# Reading substitutions in a minibinder against a DUF3060 protein

Methionine defined this site on a bacterial DUF3060 domain-containing protein. A row of methionines in the target's loops lay beside strands rich in serine and threonine, and an 85-residue helical minibinder rested its first and third helices across them. All structures and outcomes here were predictions, with no affinity measurements behind them.

Target: MNRLTTTLLAFALAGLPTLSAQTGPGEIKITIPKIDVQVPGLTVNEDGTTHSVMDNHQTVTFDCKKEAVSIMGSHNQVTIKGDCTSVSIMGSHNTVTIEKVPTLSFMGSYNTVTVDTLGTASLMGSNNTLTWSKGQEGDPSVSNLGKDNTVTKAAE

Starting binder: SSNSMSLEEIMEMFDEMIDESIEILKEALKKYKKLKVKLKDKKDLKKDLRKLMKQKKPDAKSLLKIAKKMVNLNQKLAKEIAKMD

Co-folded model of the target and the binder:
Amino acid sequence: MNRLTTTLLAFALAGLPTLSAQTGPGEIKITIPKIDVQVPGLTVNEDGTTHSVMDNHQTVTFDCKKEAVSIMGSHNQVTIKGDCTSVSIMGSHNTVTIEKVPTLSFMGSYNTVTVDTLGTASLMGSNNTLTWSKGQEGDPSVSNLGKDNTVTKAAE
Amino acid sequence: SSNSMSLEEIMEMFDEMIDESIEILKEALKKYKKLKVKLKDKKDLKKDLRKLMKQKKPDAKSLLKIAKKMVNLNQKLAKEIAKMD
Repeated sequence: MNRLTTTLLAFALAGLPTLSAQTGPGEIKITIPKIDVQVPGLTVNEDGTTHSVMDNHQTVTFDCKKEAVSIMGSHNQVTIKGDCTSVSIMGSHNTVTIEKVPTLSFMGSYNTVTVDTLGTASLMGSNNTLTWSKGQEGDPSVSNLGKDNTVTKAAE
Repeated sequence: SSNSMSLEEIMEMFDEMIDESIEILKEALKKYKKLKVKLKDKKDLKKDLRKLMKQKKPDAKSLLKIAKKMVNLNQKLAKEIAKMD
């Protein structure tokens, strides 16, 4: 019982993202040595406005102070609190719980996200599940542009 | 033997994501005649990523800038489509 009943965007031959694994010599550590504040599975960019999760199989909690969060690794369990400006799900098989976020983007696949208070969401990956409870101003605006994504309002 | 993605693995993942986002934009352009997000925007982003992939020692800062641009373009497109629906 898997039909795309949303607006007719055909996501034709590239329905599943394919990760080509290539291991190169001289692998670059994704650590930005700016300050002594480091959390496993977390990298802060040079301007301090974005947190990135590049590790896999991590359990992490963010408390945002007007920052963006990008989840690029896979099989992570991420809890996001505070006042994030945006959250982006780029990896696969992540489980993410968000208190509130004005802008949520899915570009990866097989992610499960639960958000209490949601402004706007875009689902451009595939096989993602989004559950939301309430909007910031009325119902959230959700654009489901990828394939086989599921969007559900949580039961009251 | 790591629980971390290598920089090369992340870049290859982004390369596929940009291709998928280009296909989404092509389909959106068939339905919506005026979009501020252009194919050139996404194609330029792909060129930036491919240039980084060819470097002998690509840096994480450049990759994070590409990620930021990719997210911003996708969010802008989603907002434009939501306004037209």

Each mutant was compared with the parent, meaning the best design up to that point. Substituted positions always belong to the binder.

## Prolines in place of Glu23 and Lys31

Neither helix 1 residue had steady contact with the target. The mutant bearing both prolines was predicted to engage less tightly than the parent and was dropped. The prolines made no contacts either, though binder Leu64 gained one with target Thr43. Proline lacks the amide hydrogen a helix needs, so the pair probably disturbed helix 1.

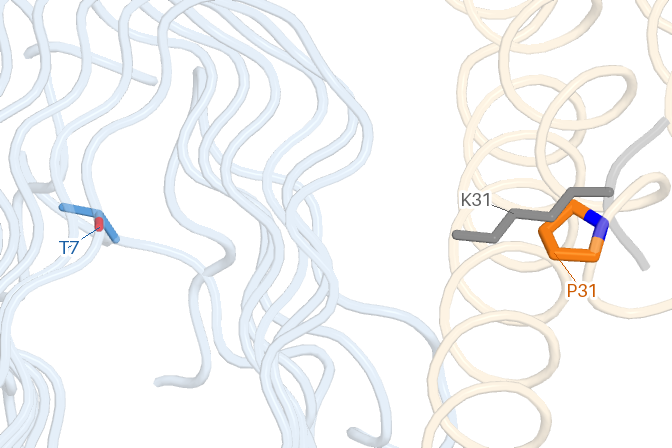
Proline in place of Lys31 near target Thr7, with the old side chain gray, the new one orange and target residues blue. Here and below, any dashes link polar atoms that lie close in one sampled model; only those that persist from model to model count as bonds in the text.

## Lysine in place of Glu8, leucine in place of Met13

Glu8 had no lasting contact, while Met13 lay against target Met72 and Met90. Together the substitutions made predicted binding much weaker, and the parent stayed. No reliable pose emerged. Branched leucine may have fitted worse than flexible methionine, but the charge reversal could equally have been responsible.

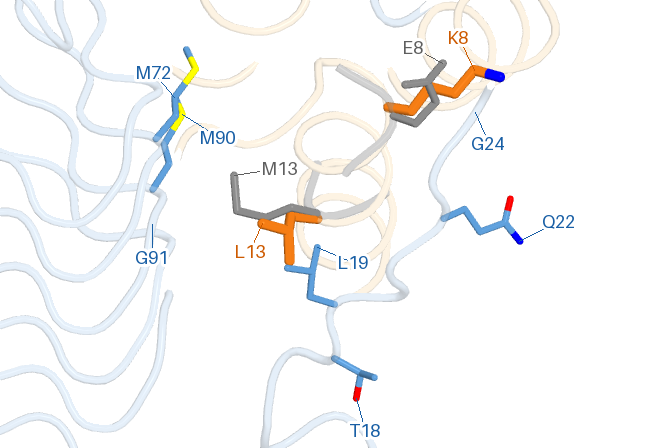
Leucine in place of Met13 and lysine in place of Glu8, overlaid on the parent's pose, with target residues including Leu19, Met72 and Met90.

## Methionine in place of Ile10

Ile10, in helix 1, touched target Met54. With methionine there, modelled binding held about steady, and the parent was kept. The longer side chain reached both Met54 and Met72 in a shifted pose. The position apparently had room for another hydrophobic shape, though the extra reach earned nothing.

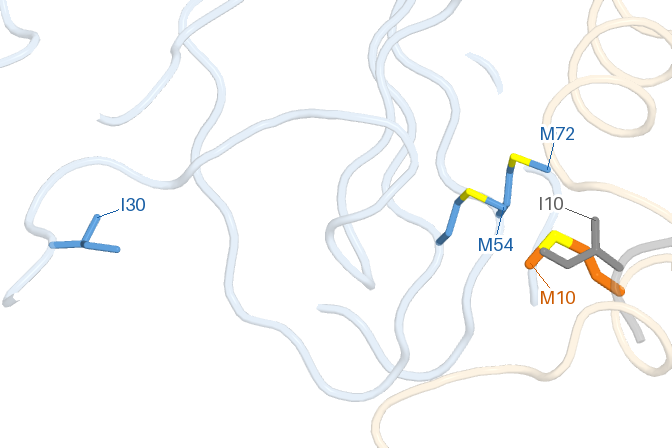
Methionine in place of Ile10, with target Ile30, Met54 and Met72.

## Isoleucine in place of Asn74

Asn74, in helix 3, sat against target Met107 and Met124. What followed the substitution was a large predicted impairment, so it was discarded. The mutant could not be placed with confidence. Isoleucine might seem a natural partner for methionines, but its branching near the backbone may have suited this spot poorly.

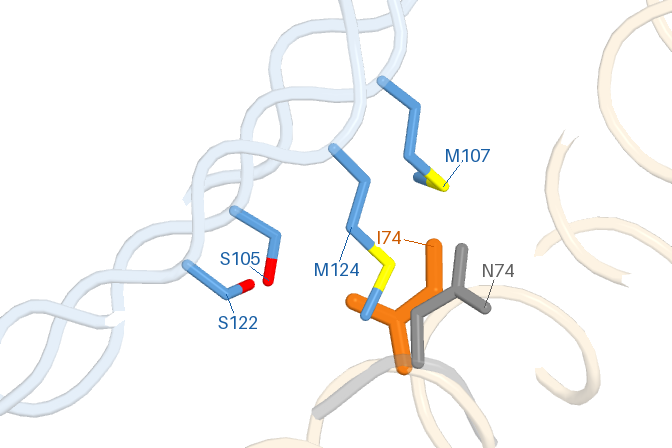
Isoleucine in place of Asn74, overlaid on the parent's pose, with target Ser105, Met107, Ser122 and Met124.

## Glutamate in place of Asp48

Asp48, in helix 2, had no regular partner on the target. With glutamate, the complex was expected to be more stable, and this mutant became the parent. Glu48 also stayed clear, and binder Leu77 lost its contact with target Met124, so contacts did not explain the gain. Glutamate generally favors helices more than aspartate does, which may have steadied the fold.

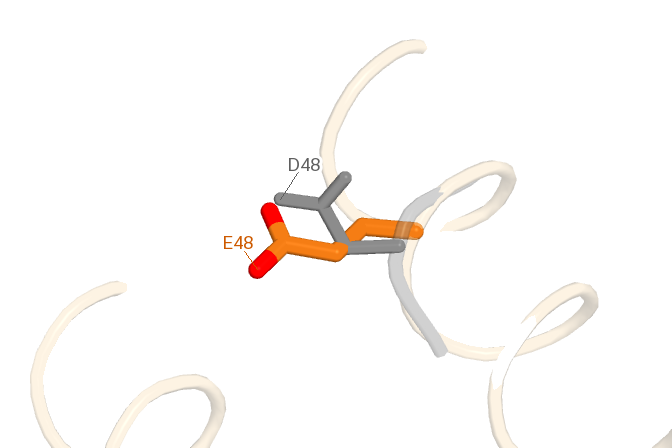
Glutamate in place of Asp48, with no target residue close enough to draw.

## Methionine in place of Ile24

Ile24, in helix 1, nestled against target Met124 and Leu145. Upon substitution, the complex was predicted to form far less readily, and isoleucine was retained. Met24 met target Met107 and Met124 but left Leu145. The pose moved, and despite new contacts elsewhere, the binder's N-terminal loop lost backbone hydrogen bonds to target Met54 and Asn56. Compact isoleucine may have kept the whole helix in register.

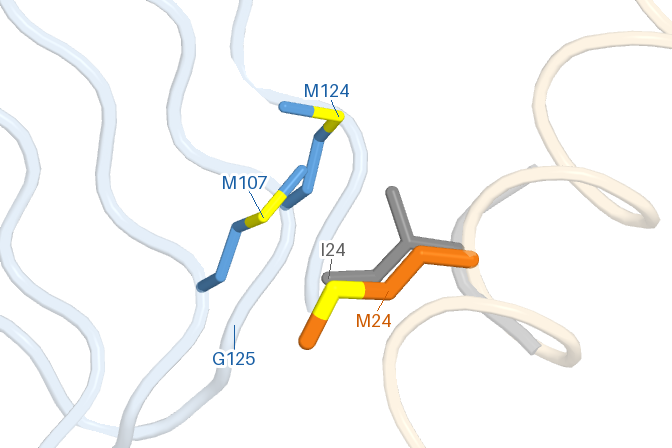
Methionine in place of Ile24, with the parent overlaid on the new pose, beside target Met107, Met124 and Gly125.

## Tyrosine in place of Ile24

This mutant altered the same contact with target Met124 and Leu145. It was predicted to engage far less tightly than the parent and was set aside. Its placement was uncertain. Taken with methionine, tyrosine suggested that this spot needed isoleucine's shape and handled longer side chains badly.

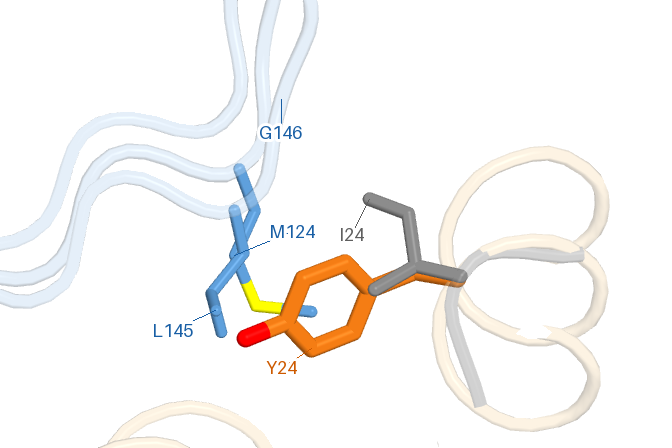
Tyrosine in place of Ile24, overlaid on the parent's pose, with target Met124, Leu145 and Gly146.

## Valine in place of Ile10

In the current parent, Ile10 touched both target Met54 and Met72. Valine made computed binding weaker and was not kept. It reached only Met54, and binder Ser2 lost its hydrogen bond to target Asn56, although helix 3 gained contacts with target Met107 and Met124. Since methionine had been tolerated, the position probably needed at least isoleucine's length.

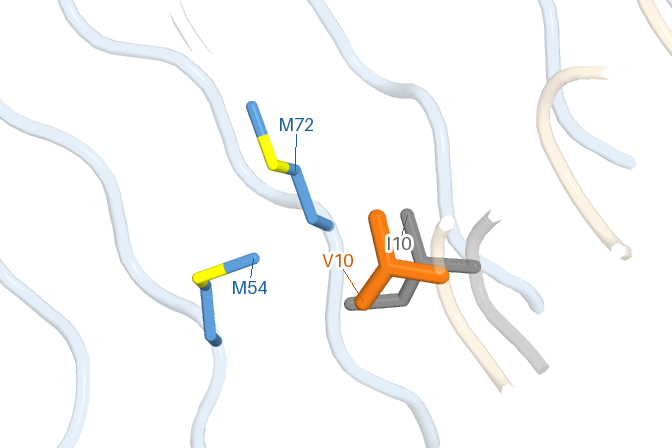
Valine in place of Ile10, with target Met54 and Met72.

## Arginine in place of Phe14, tyrosine in place of Leu64

Phe14 in helix 1 covered target Met72 and Met90, and Leu64 in helix 3 covered Met54 and Met72. Modelled binding dropped sharply, leaving the parent in place. There was no dependable pose to inspect. Burying a charge or a hydroxyl among methionines would plausibly be costly, but the two effects could not be separated.

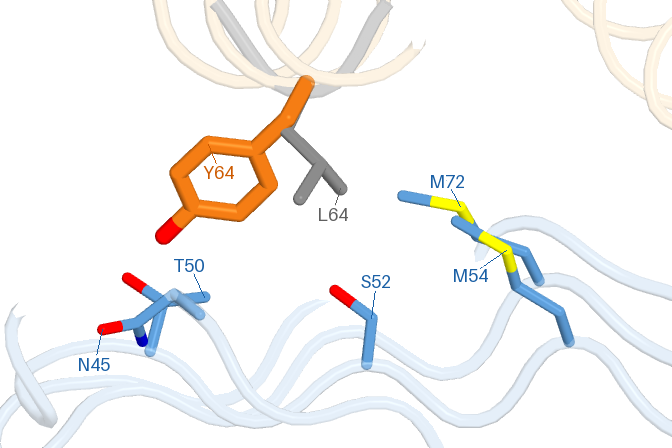
Tyrosine in place of Leu64, overlaid on the parent's pose, with target residues including Ser52, Met54 and Met72.

## Isoleucine in place of Lys68

Lys68, in helix 3, only grazed target Thr49 and Thr50 here, though it had formed a salt bridge with target Asp47 in the starting design. The predicted result was impaired binding, so lysine stayed. Ile68 just brushed Thr50, while binder Met5 lost its backbone bond to target Met54 and binder Leu64 came off Met72. A hydrophobic side chain probably had little to offer this polar, acidic loop.

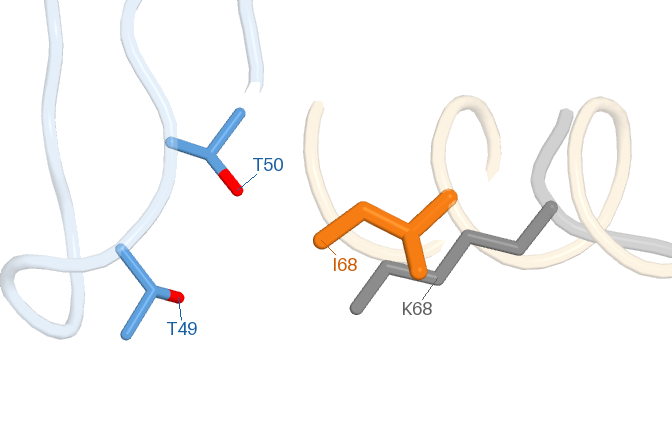
Isoleucine in place of Lys68, with target Thr49 and Thr50.

## Phenylalanines in place of Lys42 and Leu64

Lys42, in helix 2, made no steady contact, while Leu64 lay on target Met54 and Met72. With both phenylalanines, the complex was expected to be more stable, and the mutant became the parent. Phe64 kept both methionines and added target Thr43, Phe42 stayed off the target, and binder Ala67 lost contact with target Met90. Aromatic rings pack well against methionine, making Phe64 the likelier contributor, but neither substitution was tested alone.

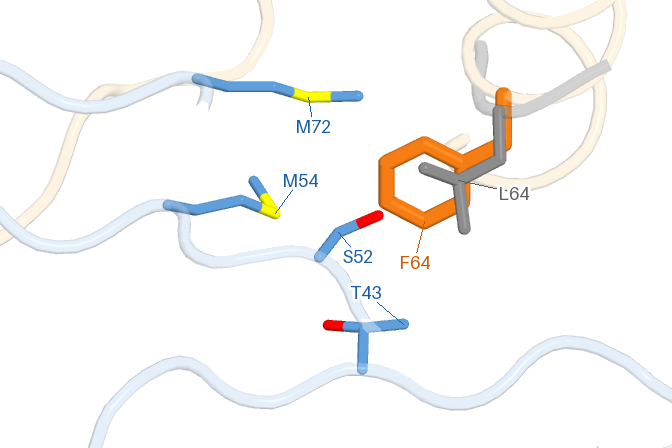
Phenylalanine in place of Leu64, with target Thr43, Ser52, Met54 and Met72.

## Glutamine in place of Leu7, phenylalanine in place of Met17

In helix 1, Leu7 skimmed target Met54, and Met17 rested on target Met90 and Met107. The mutant complex was predicted to form much less readily, and the pair was dropped. Gln7 made no lasting contact. Phe17 kept the same partners, but the pose shifted and binder Ile10 left target Met72. The rigid ring may have displaced the helix, or the loss of leucine may have loosened its packing.

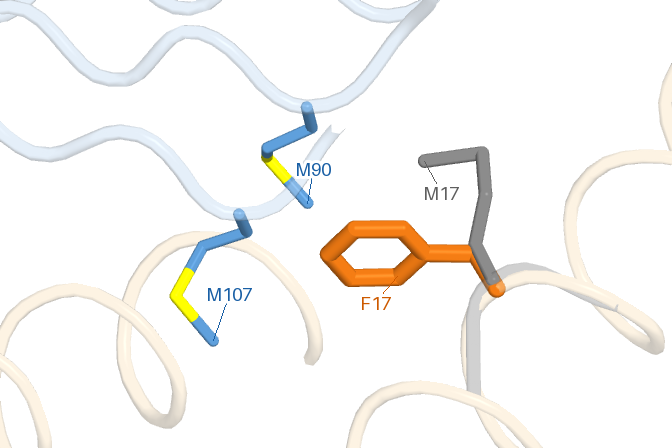
Phenylalanine in place of Met17, with the parent overlaid on the new pose, beside target Met90 and Met107.

## Glutamine in place of Glu20

Glu20, in helix 1, made only glancing contact with target Met107, Met124 and Gly125. The glutamine mutant was predicted to engage more tightly and took over as parent. Gln20 hydrogen-bonded to the backbone of Met107 and Met124 and also packed against Met124. The pose adjusted, and binder Lys68 regained its salt bridge to target Asp47. Unlike charged glutamate, a neutral amide can donate hydrogen bonds to backbone carbonyls and is easier to bury, which likely explained the gain.

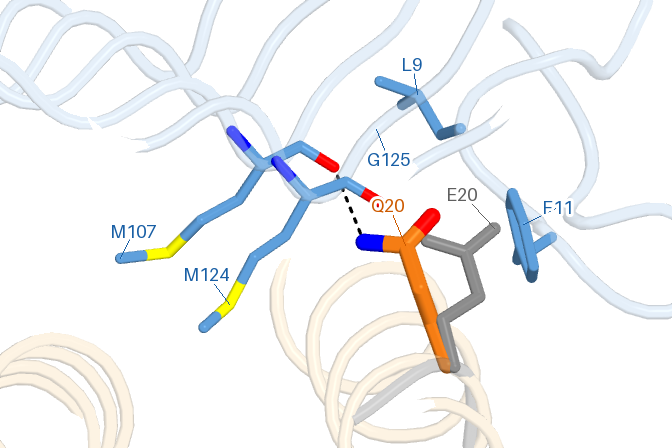
Glutamine in place of Glu20, with the parent overlaid on the new pose, beside target residues including Met107, Met124 and Gly125.

## Tryptophan in place of Ile24, leucine in place of Ala67

Ile24 still sat on target Met124 and Leu145, and Ala67 in helix 3 lightly touched target Met72. The pair made predicted binding far weaker and was not carried forward. No trustworthy arrangement was found. Tryptophan fitted the pattern of longer side chains faring poorly at position 24, though Leu67 could also have crowded the interface.

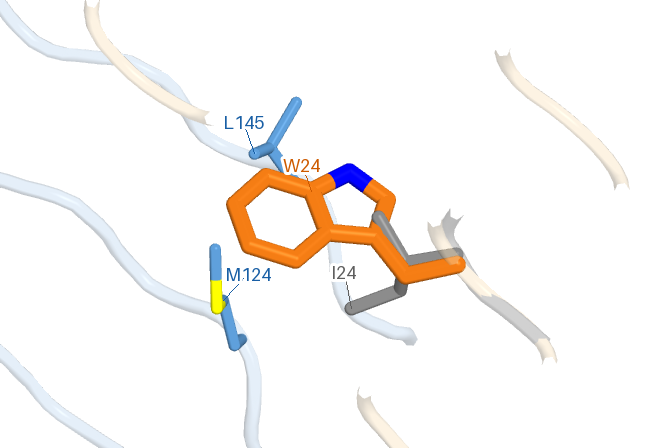
Tryptophan in place of Ile24, overlaid on the parent's pose, with target Met124 and Leu145.

## Lysine in place of Glu9

Glu9, early in helix 1, had no persistent target contact. Modelled binding fell steeply, and the parent stood. The mutant's position on the target was unresolved, and contacts offered no explanation. Acidic residues tend to stabilize a helix's N-terminal end, so the reversal may have harmed the binder itself.

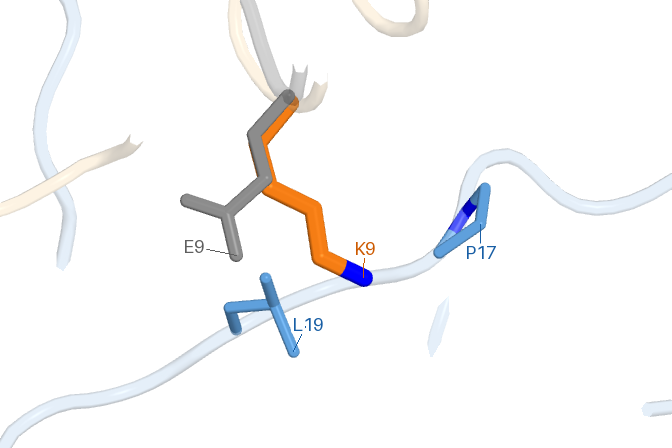
Lysine in place of Glu9, overlaid on the parent's pose, with target Pro17 and Leu19.

## Glutamate in place of Ser2, methionine in place of Glu16

Ser2, in the N-terminal loop, made a backbone hydrogen bond with target Asn56, while Glu16 in helix 1 had no steady partner. A large predicted impairment followed, and the mutant was discarded. The binder took a different pose, in which neither new residue held the target. Glu2 may have been repelled by nearby target Asp55, though a contribution from Met16 could not be excluded.

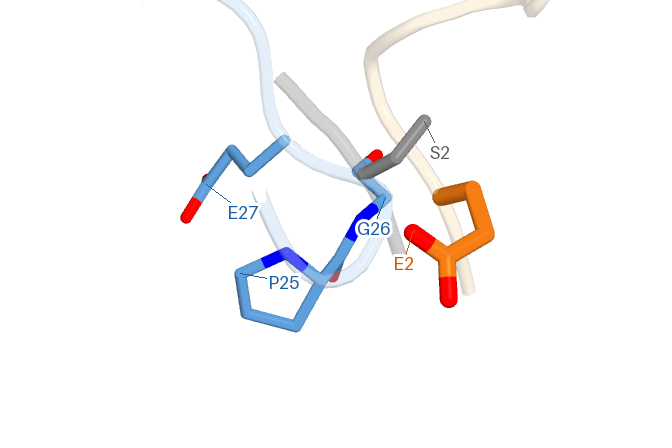
Glutamate in place of Ser2, with the parent overlaid on the new pose, beside target Pro25, Gly26 and Glu27.

## Threonine in place of Ala82

Ala82, late in helix 3, just reached target Ser143. With threonine, the complex was expected to be about as stable as before, so the parent was kept. Thr82 hydrogen-bonded to Ser143 in a shifted pose. At this edge of the interface, the bond probably did little more than replace one with water.

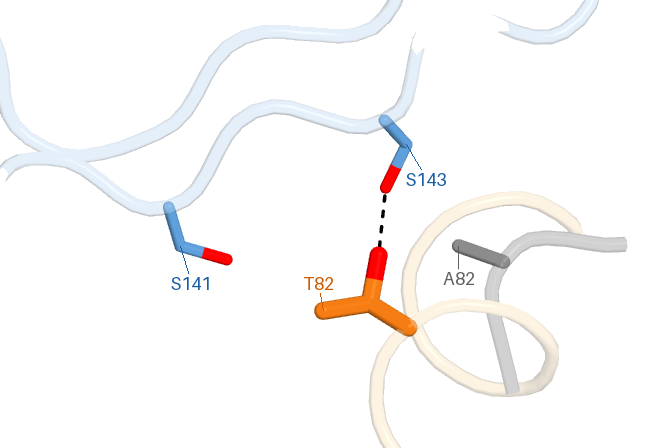
Threonine in place of Ala82, with target Ser141 and Ser143.

## What this target wants from a binder

The best design carried glutamine in place of Glu20, phenylalanines in place of Lys42 and Leu64, and glutamate in place of Asp48. It had a confidently modelled interface and was predicted to bind far better than the start.

Final binder: SSNSMSLEEIMEMFDEMIDQSIEILKEALKKYKKLKVKLKDFKDLKKELRKLMKQKKPDAKSLFKIAKKMVNLNQKLAKEIAKMD

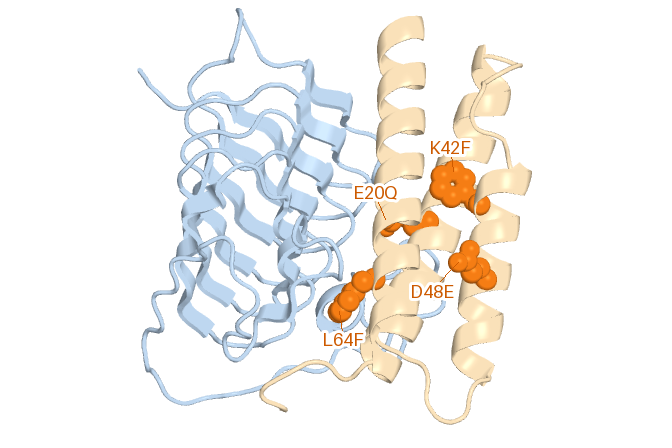
The final complex, with the target pale blue, the binder pale orange and side chains differing from the start as orange spheres.

The predictions favored hydrophobic cover for the target's methionine row, supplied by binder Ile10, Met13, Phe14, Met17, Phe64 and Val71. Position 10 needed about isoleucine's reach or more, and phenylalanine at 64 did well alongside Phe42. Binder Ile24, Leu77 and Ile81 covered target Met124 and Leu145, with isoleucine preferred over everything tried at 24.

Among the binder's polar residues, the predictions favored a neutral amide at 20 for the target's loop backbone, asparagine at 74, and lysine at 68 facing target Asp47. They also favored keeping the N-terminal loop hydrogen-bonded to target Met54, Asp55 and Asn56.

They disfavored prolines in helix 1, lysine for glutamate near its start, longer side chains at 24, and isoleucine at 68 or 74, even where the neighboring surface looked hydrophobic.